# Nanobody side chains at the surface of an excisionase family protein

The target is an excisionase family DNA binding protein from Pseudonocardia.

Target sequence: MSSCGSSASNRIDPVADRAEHAAVGRPDDQPLLTTAELARRLNVTSGTVQRWVRTGRIRPTLVTPGNQFRFNLDDVLEQLSQPRKRPD

Starting nanobody, numbered sequentially along the chain: QVQLQESGGGLVQAGGSLRLSCAASAALSANTLTGWYRQAPGKERAAAAAALGPGYQIAADSVKGRFTISRDNAKNTVYLQMNSLKPEDTAVYYCAAISLLDLDYRYWGQGTQVTVSS

Predicted complex (target, then binder):
């Protein structure tokens, strides 16, 4: 149970930051995408996606042992939808 | 500059449906993220749903399964289909367009009121 950091729970639970629940059951369960797959889905280049990560505009869902990024498309779209408010 | 104009808001009974339209003054490229945001009285504006391209969209948990975005590129128009409406969906709804090539440019419409009565 103590894997991947803080299991969370849902919304009001103290561990709800995130997503410790890899939930199954909703049709919107989404596979993780590589940088190239994300770029194709967003109709941008892989270089653009790499720049977003480098500049902190999005964060990958995980980094594989081979140092490759993986992304959840919903999370990326949500991050891109937020105004760039403050860096701290 | 792109201008966005929302329409289609109004008064609807709970359980009903409404379709909002967002007309853009210029063509929306395939790498433009479009979104619908809403602001209820006394609350901050929050994202309700966003879409990119012809088949992919996300929605806030509170509207997931009930709100769907579609886009007609020939008409430069984005739609928000709202089904199974609830009184808590009452808000001013805003269309936004965000260029994925320049994320600092974000365009907003003027808003359209949606009121859901019980």
């Amino acid at each position: 149970m103590s894997s991947c950091g803080s299991s969370a729970s849902n919304r009001i639970d103290p561990v709800a930051d995130r997503a410790e629940h890899a939930a199954v059951g909703r049709p919107d369960d989404q596979p993780l995408l590589t940088t190239a797959e994300l770029a194709r889905r967003l109709n941008v280049t892989s270089g653009t996606v790499q720049r977003w990560v480098r500049t902190g505009r999005i964060r990958p869902t995980l980094v594989t042992p081979g140092n490759q990024f993986r992304f959840n498309l919903d999370d990326v779209l949500e991050q891109l939808s937020q105004p760039r408010k403050r860096p701290d | 500059q792109v201008q966005l104009q929302e329409s289609g808001g109004g008064l609807v009974q709970a359980g009903g449906s409404l379709r909002l339209s967002c007309a853009a003054s210029a063509a929306l490229s395939a790498n433009t993220l479009t979104g619908w945001y809403r602001q209820a009285p006394g609350k901050e504006r929050a994202a309700a749903a966003a879409a990119l391209g012809p088949g992919y969209q996300i929605a806030a948990d509170s509207v997931k399964g009930r709100f769907t975005i579609s886009r007609d590129n020939a008409k430069n128009t984005v739609y928000l289909q709202m089904n199974s409406l609830k009184p808590e969906d009452t808000a001013v709804y805003y269309c936004a367009a965000i260029s994925l090539l320049d994320l600092d440019y974000r365009y907003w419409g003027q808003g359209t009121q949606v009121t859901v009565s019980s």

Every structure and binding outcome here is a computer prediction, and none has been measured.

## The CDR2 loop

A basic question first: what does Y56→K, in the binder's CDR2, do to affinity for the target? It is predicted to leave it alone. An aromatic ring gives way to a flexible, positively charged chain, but neither the starting design nor this variant has a reliable placement on the target, so there are no contacts to compare. The starting design remains the incumbent, the one to beat.

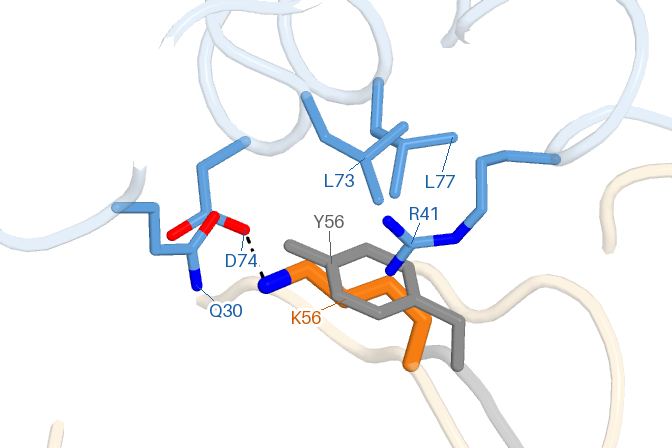
Binder mutation Y56→K, with the old side chain in gray, the new one in orange and target residues Q30, R41, L73, D74 and L77 in blue. Only one of the repeated predictions is pictured each time, with dashes for its possible hydrogen bonds; the text follows the consensus of the predictions, so the two can differ.

Would we regret ordering I58→V, two residues along? Not really; predicted binding is unchanged. Valine keeps isoleucine's branched, oily character with one carbon fewer, and the binder's position stays uncertain.

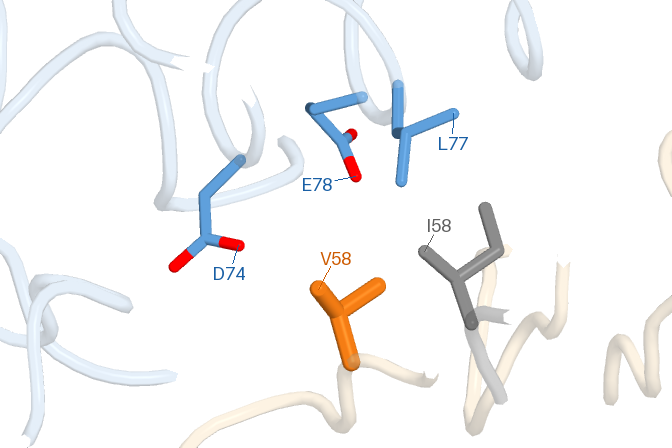
Binder mutation I58→V with target residues D74, L77 and E78.

## Around the three loops

After L103→I in CDR3, does the binder hold the target more or less avidly? Apparently neither, by the prediction. Moving the side chain's branch closer to the backbone changes its shape at the same size, and no dependable complex emerges.

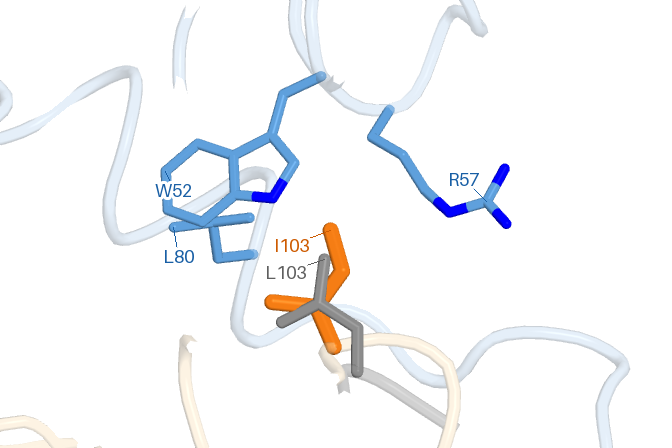
Binder mutation L103→I with target residues W52, R57 and L80.

Is L100→N, also in CDR3, predicted to strengthen or weaken binding? Neither; it stays about the same. A polar amide replaces a hydrocarbon of similar size, but with the binder unplaced we cannot say what either would touch.

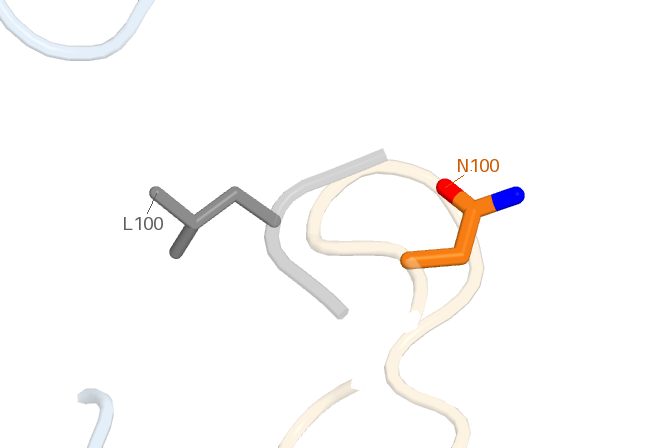
Binder mutation L100→N, with the old binder laid onto the new pose and no target residue near enough to draw.

What happens to binding in the A30→L variant? It is expected to stay put. Leucine gives CDR1 more hydrophobic surface, yet the binder still finds no definite site.

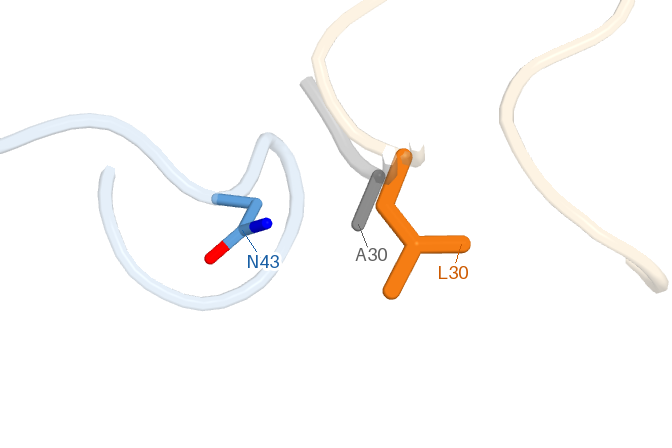
Binder mutation A30→L with target residue N43.

And what does A30→G do to affinity? Computed affinity hardly moves. Glycine removes the methyl group and allows the backbone more freedom, so neither enlarging nor shrinking this CDR1 residue resolves how the two proteins meet.

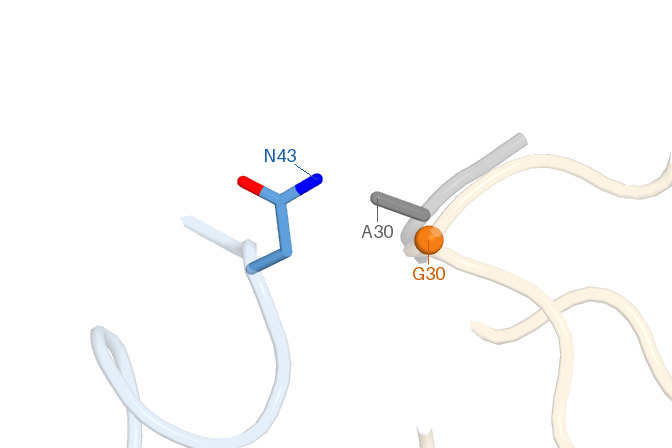
Binder mutation A30→G with target residue N43.

Is L101→F an order we would regret? Not especially, since modelled binding is much the same. This CDR3 position stays hydrophobic and gains a flat ring, with no trustworthy contacts before or after.

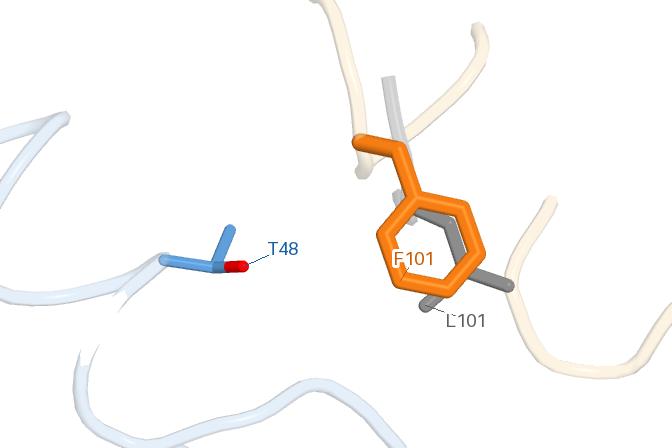
Binder mutation L101→F with target residue T48, the old binder laid onto the new pose.

With R106→S in CDR3, does the binder grip more or less tightly? The predicted grip looks unchanged. Trading a long, positive side chain for a small hydroxyl-bearing one leaves the docking unresolved.

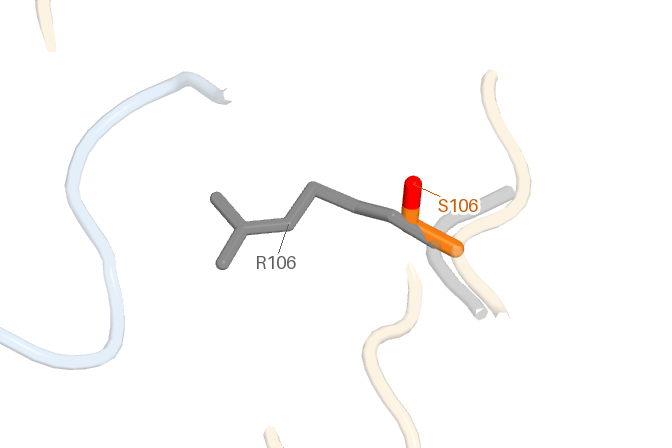
Binder mutation R106→S, with the old binder laid onto the new pose and no target residue close enough to show.

Should we expect A50→N, in CDR2, to strengthen or weaken binding? Neither, the prediction says. Asparagine can donate and accept hydrogen bonds where alanine's methyl cannot, but no reliable partner for it appears. The starting design is still the incumbent.

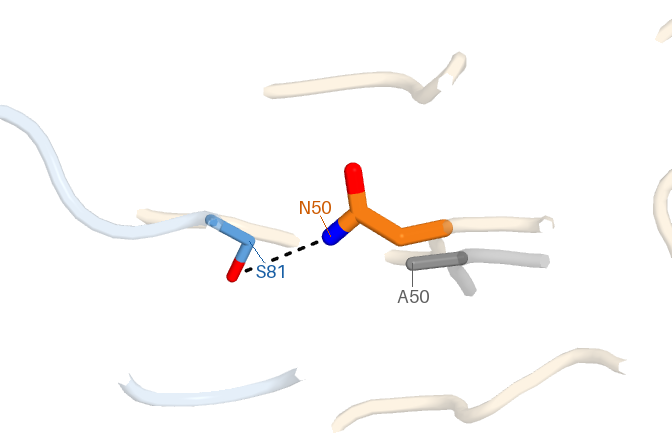
Binder mutation A50→N with target residue S81.

## Along CDR3

What happens to binding in the R106→W variant? It is predicted to go up, and this variant becomes the incumbent. With arginine the binder has no settled position; with tryptophan it does, and W106 lies against the target's S81, Q82 and P83, where a helix runs out into a loop.

Serine also removes the positive charge at this position, to no effect, so the gain probably comes from what tryptophan adds. Its broad, rigid ring is well suited to covering a proline and the neighboring backbone.

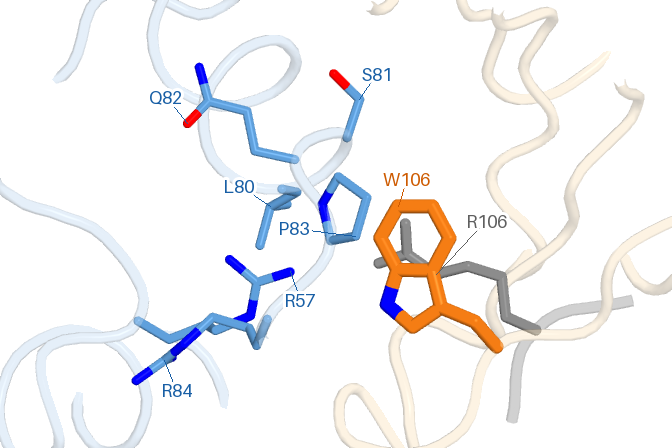
Binder mutation R106→W with target residues R57, L80, S81, Q82, P83 and R84.

What does L103→G do to affinity? It reduces predicted affinity, so the incumbent keeps its leucine. The binder's L103 nestles against target residues W52, R57 and L80, which offer an aromatic face, an arginine's hydrocarbon stem and another leucine. With glycine, the whole complex becomes uncertain. The likely cause is the loss of that hydrophobic packing, perhaps compounded by a floppier loop.

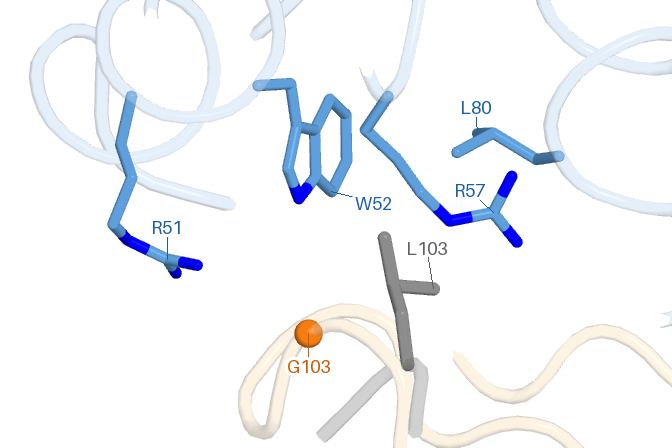
Binder mutation L103→G with target residues R51, W52, R57 and L80.

Would we be sorry to have ordered I98→Y? Probably; computed binding gets worse, and the mutation is dropped. The binder's I98, at the base of CDR3, makes no consistent contact with the target, yet tyrosine here costs the binder its defined placement. No direct contact explains this. One possibility is that the bulky ring disturbs the loop that presents L103 and W106.

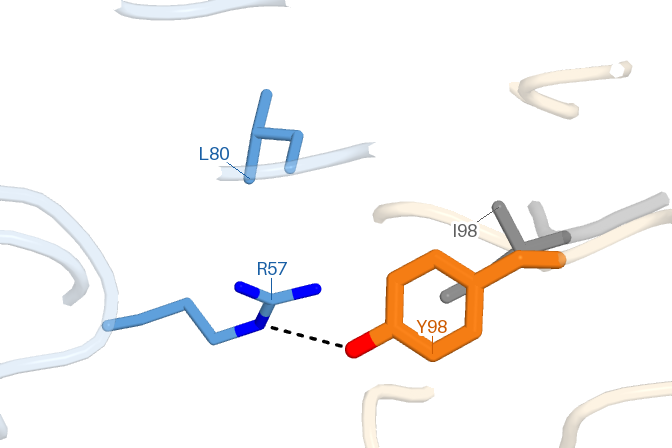
Binder mutation I98→Y with target residues R57 and L80.

## CDR2 and the target's helices

After Y56→F, does the binder bind more or less avidly? Apparently neither; modelled binding holds level, and the incumbent stands. The binder's Y56 rests on the target's L73 and L77 and makes a hydrogen bond to its D74. Phenylalanine, lacking the hydroxyl, loses that bond, keeps both leucines and adds contact with target R41. The hydrogen bond therefore seems dispensable, or else the new packing offsets its loss.

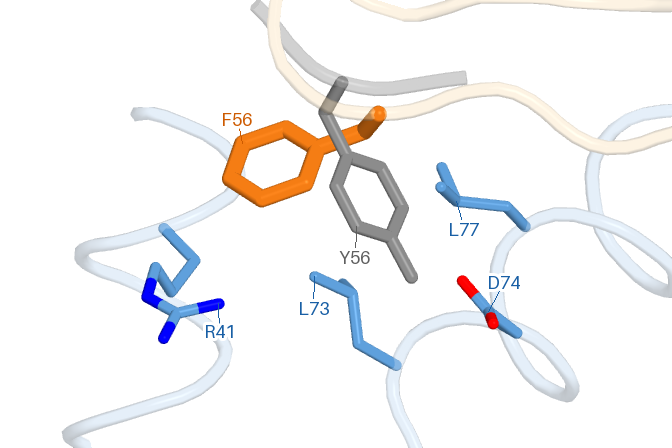
Binder mutation Y56→F with target residues R41, L73, D74 and L77.

Is Y56→I predicted to strengthen or weaken binding? To strengthen it, and the mutation joins W106 in a new incumbent. Isoleucine keeps the contact with target L77 while giving up L73 and the hydrogen bond to D74. Over in CDR3, the binder's L101 now reaches target V44.

Position 56 thus touches less while the design does better. Since phenylalanine brings no gain, removing the hydroxyl is unlikely to be the whole reason. A compact, branched hydrocarbon may fit this leucine-rich surface better than a ring, letting the rest of the binder settle differently. Lysine at this position tells us little, because it belongs to a variant with no defined interface.

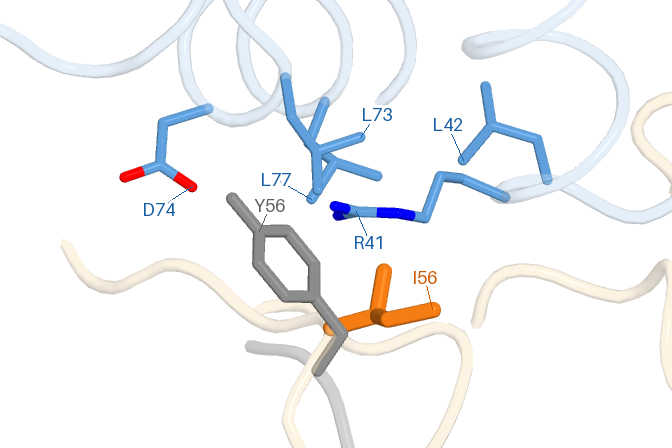
Binder mutation Y56→I with target residues R41, L42, L73, D74 and L77.

What becomes of binding in the L52→V variant? It rises in the prediction, and valine is carried forward into the incumbent. Both the old and new side chains at this CDR2 position lean on target L42, so the differences lie elsewhere. The binder's I56 picks up target R41 and L73, while its framework residue Y37 stops packing against target S81 and its W106 loses touch with target Q82. A plausible reading is that the shorter side chain lets CDR2 sit closer to the helices, and that this outweighs the contacts given up.

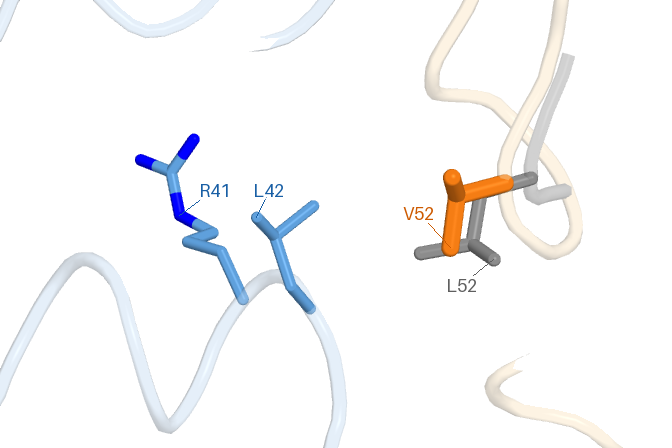
Binder mutation L52→V with target residues R41 and L42.

## The base of CDR3, and CDR1

What does I98→V do to affinity for the target? It raises predicted affinity, and this variant takes over as incumbent. Neither isoleucine nor valine touches the target consistently, so direct contacts do not account for the gain. Alongside the tyrosine result, it suggests that room is limited at this position and that a smaller side chain helps CDR3 take a suitable shape.

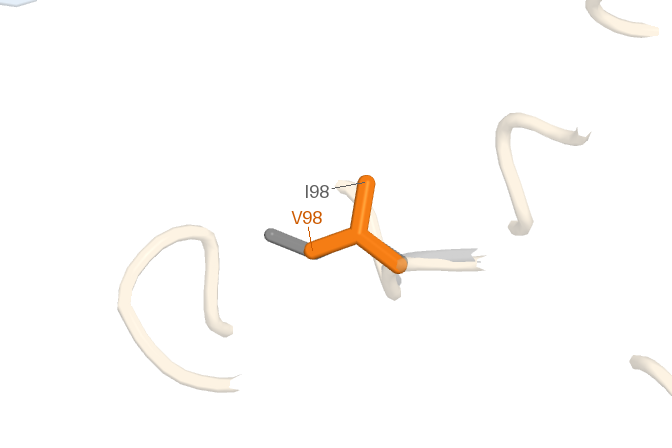
Binder mutation I98→V, with no target residue near enough to draw.

Would we regret ordering A30→L on this incumbent? Not really; binding is predicted to be unchanged, and alanine stays. Either side chain only grazes N43, in a loop of the target. This CDR1 position appears to lie at the rim of the interface, where extra hydrocarbon finds little to cover.

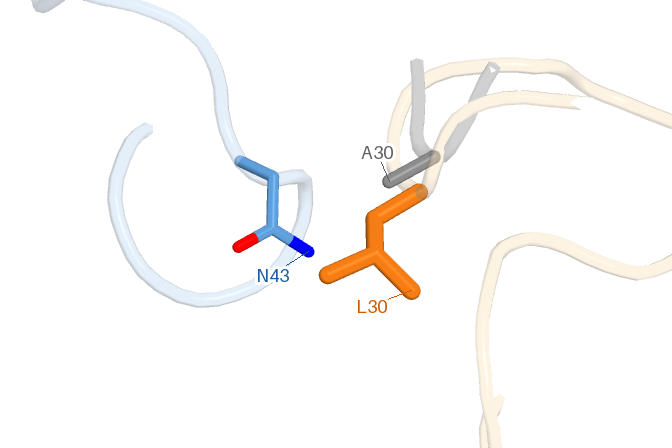
Binder mutation A30→L with target residue N43.

## The whole interface

The best design overall carries L52→V, Y56→I, I98→V and R106→W. Its predicted binding is far better than that of the starting design, and its interface is modelled with confidence.

Final sequence: QVQLQESGGGLVQAGGSLRLSCAASAALSANTLTGWYRQAPGKERAAAAAAVGPGIQIAADSVKGRFTISRDNAKNTVYLQMNSLKPEDTAVYYCAAVSLLDLDYWYWGQGTQVTVSS

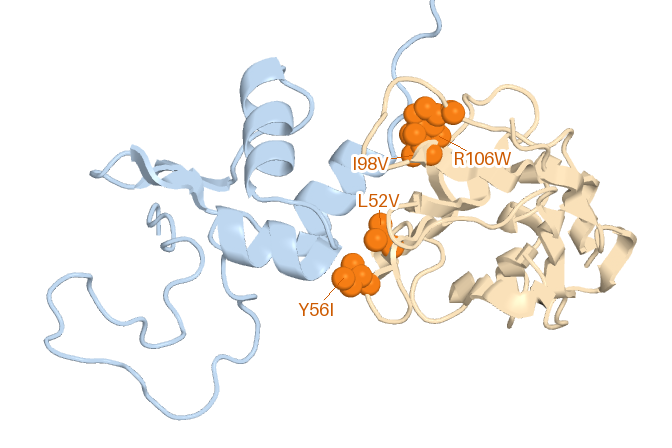
The final complex, with the target in pale blue, the binder in pale orange and the side chains that differ from the start as orange spheres.

So what does this target want from a binder? The predictions favor mostly hydrophobic packing across its helices and adjoining loops. In CDR3, that means a large aromatic at 106 to cover target S81, Q82 and P83, all of which W106 touches in the final complex. It also means a hydrophobic side chain such as leucine at 103, against target W52, R57 and L80. Target R57 is further held by a hydrogen bond from the backbone of binder L103 and a salt bridge with binder D104, while binder L100 lies on target V44 and W52.

In CDR2, the predictions favor compact, branched hydrocarbons. The binder's V52 meets target L42 and L77, its I56 meets target R41, L42 and L73, and its I58 lies along target D74, L77 and E78.

CDR1 and the framework complete the surface. The binder's N31 and Y37 form hydrogen bonds to the backbones of target N43 and S81 respectively, its L33 rests on target L80 and S81, and its Y37 and W108 both touch target P83. These roles, like those of binder I58, L100 and D104, are read from the modelled structure alone. A neutral mutation in a binder with no settled placement does not show that a position is unimportant.

The predictions argue against glycine at binder position 103, arginine or serine at 106, and tyrosine at 98, where valine does best despite making no steady contact. They also prefer isoleucine to either ring tried at 56 and valine to leucine at 52, and they offer no reward for a larger side chain at 30.